A binder for this site on a DUF302 domain-containing protein from an unclassified Limnobacter faced a mixed chemical problem. Aromatic and aliphatic side chains offered a greasy surface to cover, while the surrounding loops presented acids and backbone groups that are costly to bury without partners.

Target sequence: MNASYIDEMVSKSLAGERSVYVGHVPDPECYVQSIRQSFLNKRIEPALRTVIIEPHIVRLVDLPTGTHMVYFVTEDDPLSVFYDPSSESFGAAWGPDEITGQYVDLGFRSDDVLAMAAA

Starting 68-residue binder: MSRILRLFLRRFERFVRQQKYQFPDQFPSDEDLREIFESLLRREEKKYGIDSGDAREARREFDEFLRQ

All structures here were predicted, and every outcome was computed from their interfaces rather than measured. Each variant was compared with the baseline, the best design up to that point. Swapped positions always belong to the binder.

## Variant 1: positions 22 and 26

The swaps were Q to L at position 22 and Q to E at position 26. In the first helix, Q22 had hydrogen-bonded to target S19 and S110 and touched A115; loop residue Q26 had grazed target L60. The result was a predicted gain, and both swaps were kept. L22 retained only the A115 contact, and E26 still grazed L60. Those hydrogen bonds were apparently dispensable, perhaps because they barely repaid the cost of shedding water.

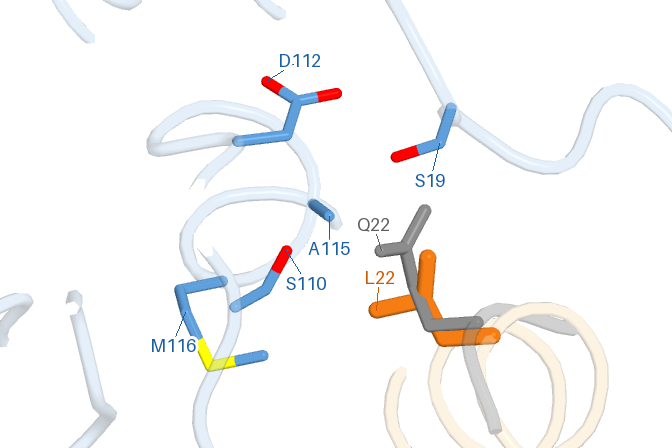
Q to L at position 22 near target S19, S110 and A115, with the old side chain gray, the new one orange and target residues blue. Here and below, any dashes link polar atoms that lie close in one sampled model; some don't hold up in repeat predictions, and the text doesn't count them.

## Variant 2: positions 15 and 21

Next came F to Y at position 15 and Y to Q at position 21. Binder F15 had rested on target A92, L106, F108 and A119, and binder Y21 on target S19 and Y21. This variant ranked worse. The binder shifted, with Y15 meeting target L79 and L106 and Q21 hydrogen-bonding to target Y31. The added hydroxyl may have suited the nonpolar patch poorly.

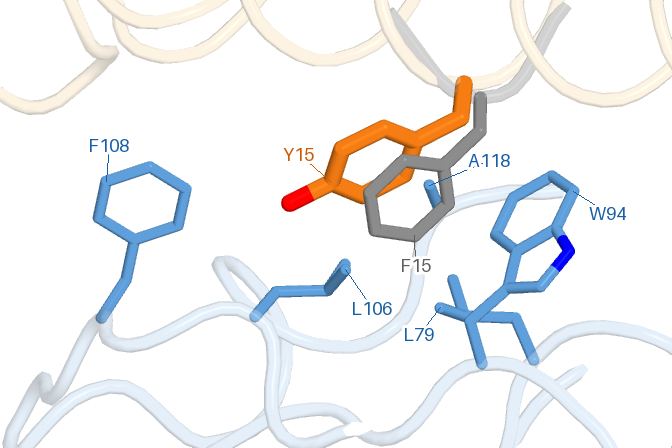
F to Y at position 15 near target L79, L106 and F108, with the old binder laid onto the new pose.

## Variant 3: positions 14 and 18

R to T at position 14 accompanied Q to S at position 18. R14 had hydrogen-bonded to the target backbone at A119, and Q18 at S19 and Y21. Predicted binding was far weaker, with no reliable placement. The shorter side chains probably could not reach those backbone groups.

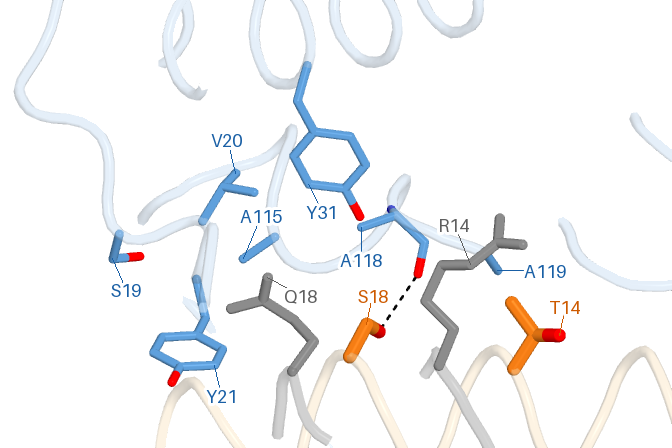
R to T at position 14 and Q to S at position 18 near target S19, Y21 and A119.

## Variant 4: positions 40 and 44

The second helix received L to F at position 40 and E to V at position 44. L40 had lain against target W94 and L106, while E44 had brushed P78 and W94. The pair came out behind in the prediction. F40 kept the same partners, V44 had no lasting contact, and binder F15 left target A92. The larger ring may have disturbed neighboring packing.

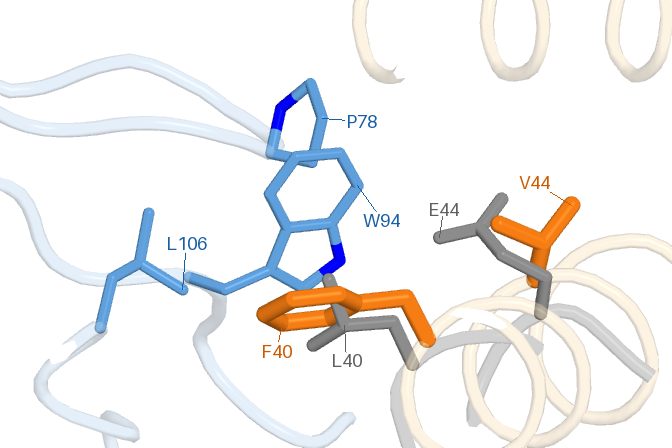
L to F at position 40 and E to V at position 44 near target P78, W94 and L106.

## Variant 5: positions 18 and 32

This variant combined Q to H at position 18 with D to N at position 32. Besides its backbone bonds, Q18 had nestled against target V20, A115 and A118; D32 had skimmed I57 and V58. A large predicted loss followed, and the binding geometry became uncertain. A rigid ring probably could not reproduce the glutamine amide's bonds.

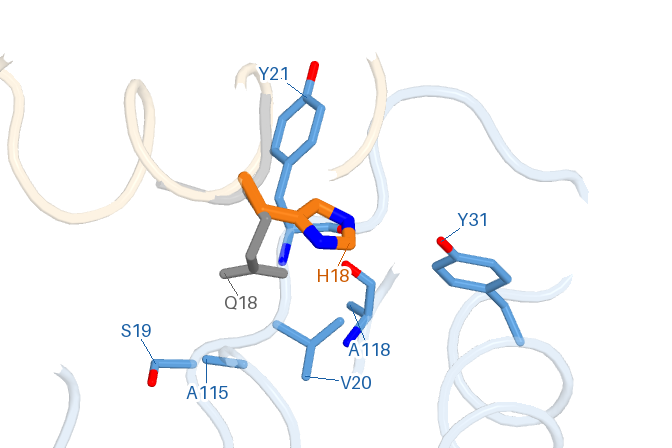
Q to H at position 18 near target S19, V20 and Y21.

## Variant 6: positions 11 and 40

The swaps were R to V at position 11, which had touched target A119, and L to E at position 40, which had covered W94 and L106. The design ranked far worse and could not be confidently docked. Burying an acid on that hydrophobic surface was a plausible cause, as was losing the long cation.

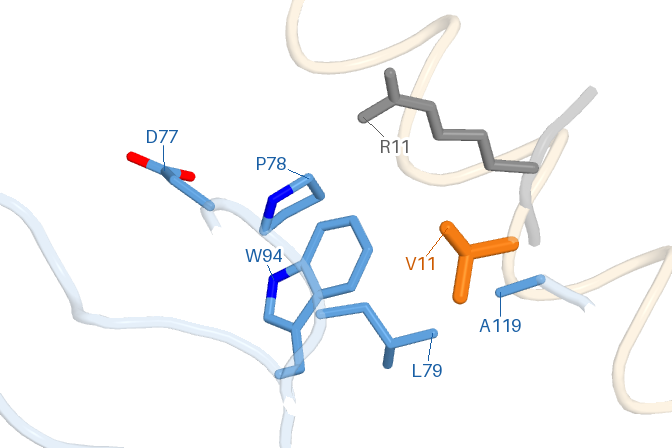
R to V at position 11 near target D77, P78 and A119.

## Variant 7: positions 21 and 32

Y to P at position 21 was paired with D to V at position 32. Binder Y21 had leaned on target S19 and Y21, whereas D32 had scarcely reached I57 and V58. The variant was expected to be a much weaker binder, and no dependable complex emerged. Proline lacks both the aromatic ring and a backbone NH, so it may have harmed packing and helix alike.

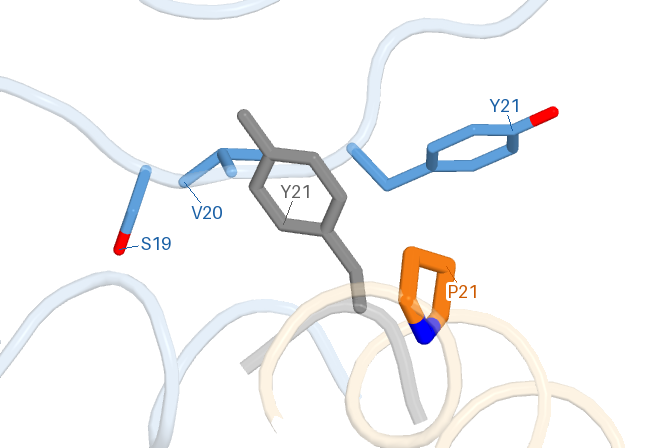
Y to P at position 21 near target S19, V20 and Y21.

## Variant 8: positions 11 and 36

Here the swaps were R to K at position 11 and I to V at position 36. R11 had contacted target A119, and I36 target I57. The variant came out ahead in the prediction and became the baseline. K11 lay on target P78 and W94, despite the like charge of nearby K42, and V36 touched H56 and I57. The slimmer side chains may have seated better, though neither was tested alone.

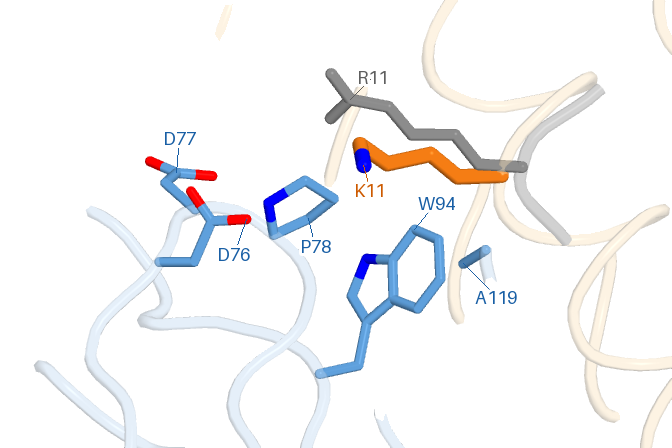
R to K at position 11 near target D76, P78 and W94.

## Variant 9: positions 22 and 47

L to H at position 22 came with K to A at position 47. L22 had only brushed the target around S19 and A115, while K47 had formed a salt bridge with D77 and touched E98. Predicted binding was weaker. H22 hydrogen-bonded to the target's S19 backbone, but A47 kept only the E98 contact. Losing the salt bridge, along with binder Q18's bond to S19, probably outweighed the addition.

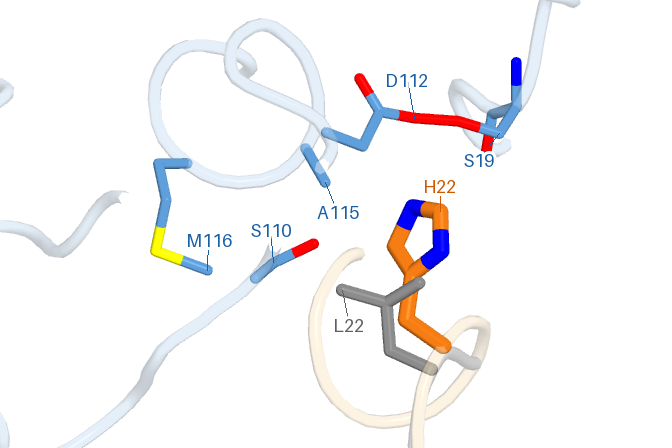
L to H at position 22 near target S19, S110 and A115.

## Variant 10: positions 44 and 46

The second helix took E to R at position 44 and K to R at position 46. E44 had hydrogen-bonded to target W94, and K46 had lacked a regular partner. This design ranked better, so both swaps were carried forward. R44 formed a salt bridge with target D77, and R46 with D97. More positive charge likely complemented these acidic loops.

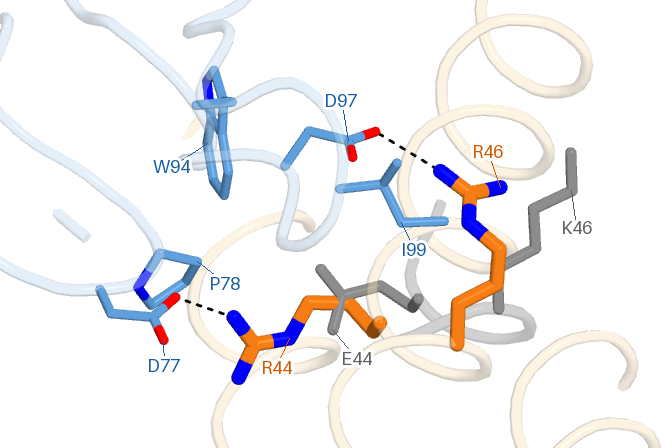
E to R at position 44 and K to R at position 46 near target D77, W94 and D97.

## Variant 11: positions 40 and 44

L to V at position 40 joined R to A at position 44. L40 had covered target W94 and V104, and R44 had paired with D77. The predicted loss was large. V40 hardly reached W94, A44 had no stable partner, and binder Y48 lost its hydrogen bond to D77. Hydrophobic coverage and charge pairing both probably suffered.

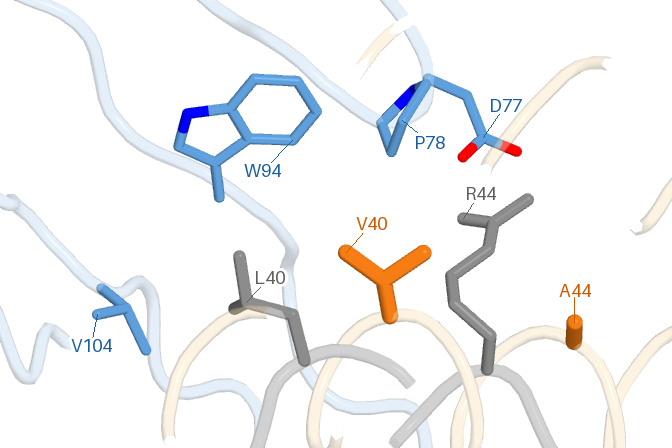
L to V at position 40 and R to A at position 44 near target D77, W94 and V104.

## Variant 12: positions 26 and 28

The binder's loop received E to D at position 26 and P to L at position 28. E26 had grazed target L60, and P28 had sat on V58 and F108. The pair fell far behind in the prediction. D26 now skimmed F108, and L28 kept F108 but lost V58. These small contact changes hardly explained the drop; proline may also have held the loop in shape.

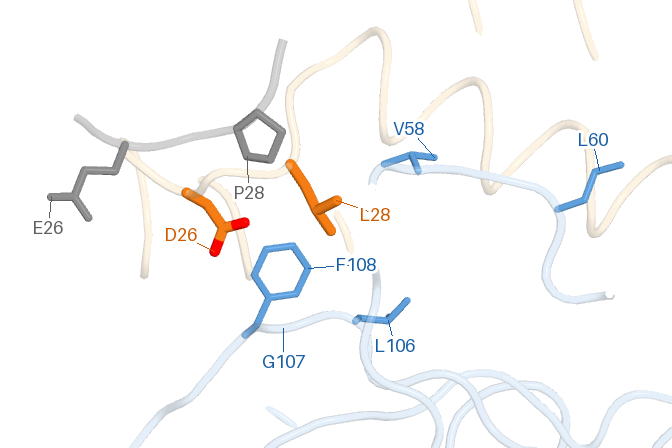
E to D at position 26 and P to L at position 28 near target V58, L60 and F108.

## Variant 13: positions 8 and 15

The swaps were F to Y at position 8 and F to I at position 15. F8 had touched target P78 and W94, and F15 had spanned A92, W94 and F108. Predicted binding was much weaker. Y8 kept its partners, but I15 traded W94 for M116, and binder Q19 and F23 lost contacts. A branched side chain probably replaced the flat ring poorly.

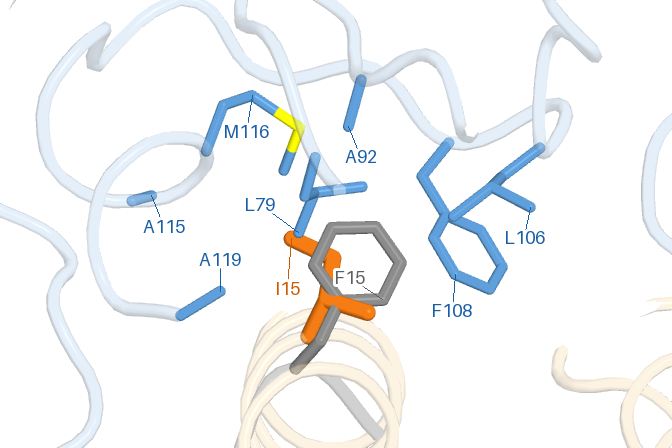
F to I at position 15 near target A92, F108 and M116.

## Variant 14: positions 11 and 33

K to M at position 11 accompanied L to Y at position 33. K11 had rested on target P78 and A119, close to K42, while L33 had barely met V58. The variant ranked far worse, with its placement unresolved. Methionine removed a charge that may have suited nearby target D76 and D77, though the bulky tyrosine could also have been responsible.

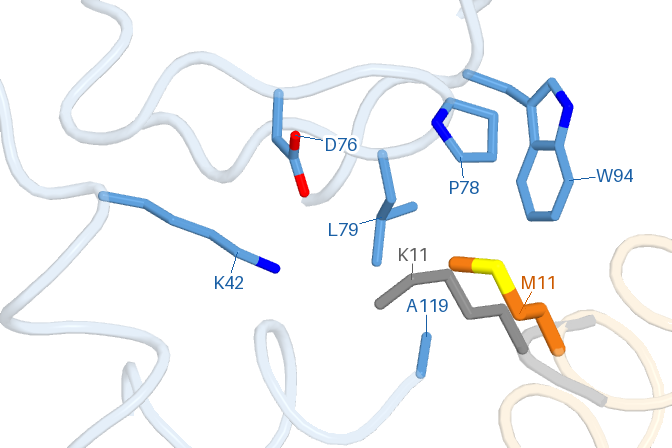
K to M at position 11 near target K42, D76 and P78.

## Variant 15: positions 11 and 35

K to F at position 11 was combined with E to H at position 35. K11 had lain along target P78 and A119, and E35 had just reached H56. This was expected to be a far weaker binder, and it found no convincing position. Every nonpolar residue tried at 11 had fared badly, suggesting that charge mattered, although each came with another swap.

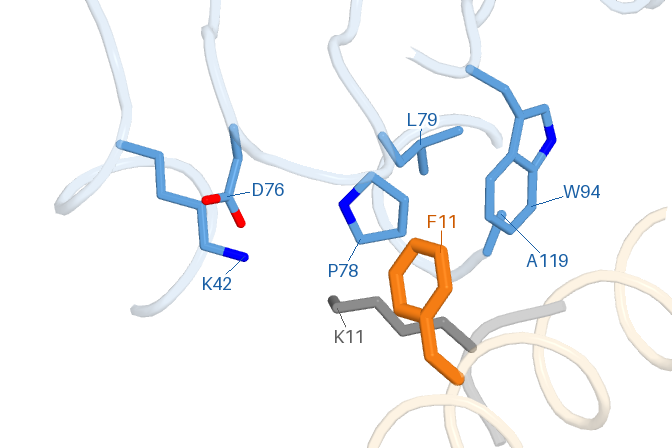
K to F at position 11 near target D76, P78 and A119.

## Variant 16: positions 15 and 28

This variant carried F to L at position 15 and P to V at position 28. F15 had contacted target A92, W94 and F108, and P28 had met V58 and F108. A large predicted loss resulted, without a trustworthy arrangement of the chains. Both swaps stayed hydrophobic, so shape probably mattered as well as greasiness.

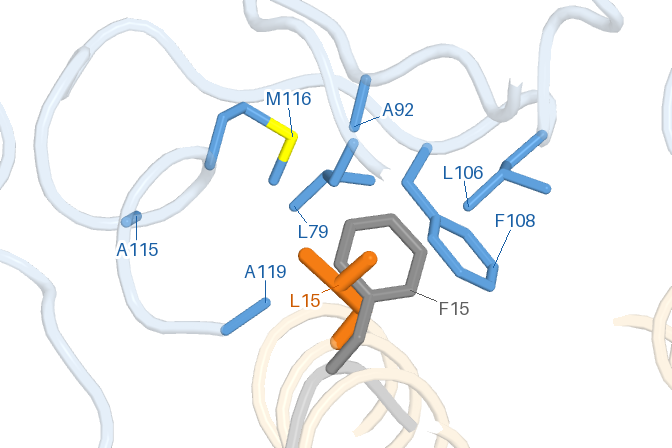
F to L at position 15 near target A92, L106 and F108.

## What the target wants

The overall best was variant 10, which ranked far better than the start and had a confidently predicted interface. It accumulated K11, L22, E26, V36, R44 and R46.

Final sequence: MSRILRLFLRKFERFVRQQKYLFPDEFPSDEDLREVFESLLRRRERKYGIDSGDAREARREFDEFLRQ

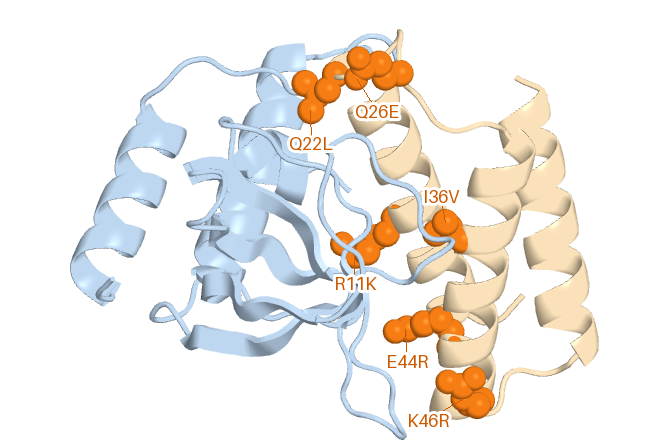
The final complex, with the target pale blue, the binder pale orange and side chains that differ from the start as orange spheres.

Because swaps came in pairs, preferences at single positions remained inferences. The predictions favored a closely fitted hydrophobic center: binder F8, F12, F15 and L40 around target W94, with F15, F23, F27 and P28 against target F108. At one edge they favored binder Q18, whose amide reached the target backbone at S19 and Y21. At the other they favored long cations at binder positions 43, 44, 46 and 47, facing target E54, D77 and D97, along with lysine at 11.

The predictions disfavored variants that replaced F15, Q18 or P28, made position 11 nonpolar, resized or charged L40, put proline at 21, or removed a salt bridge to target D77.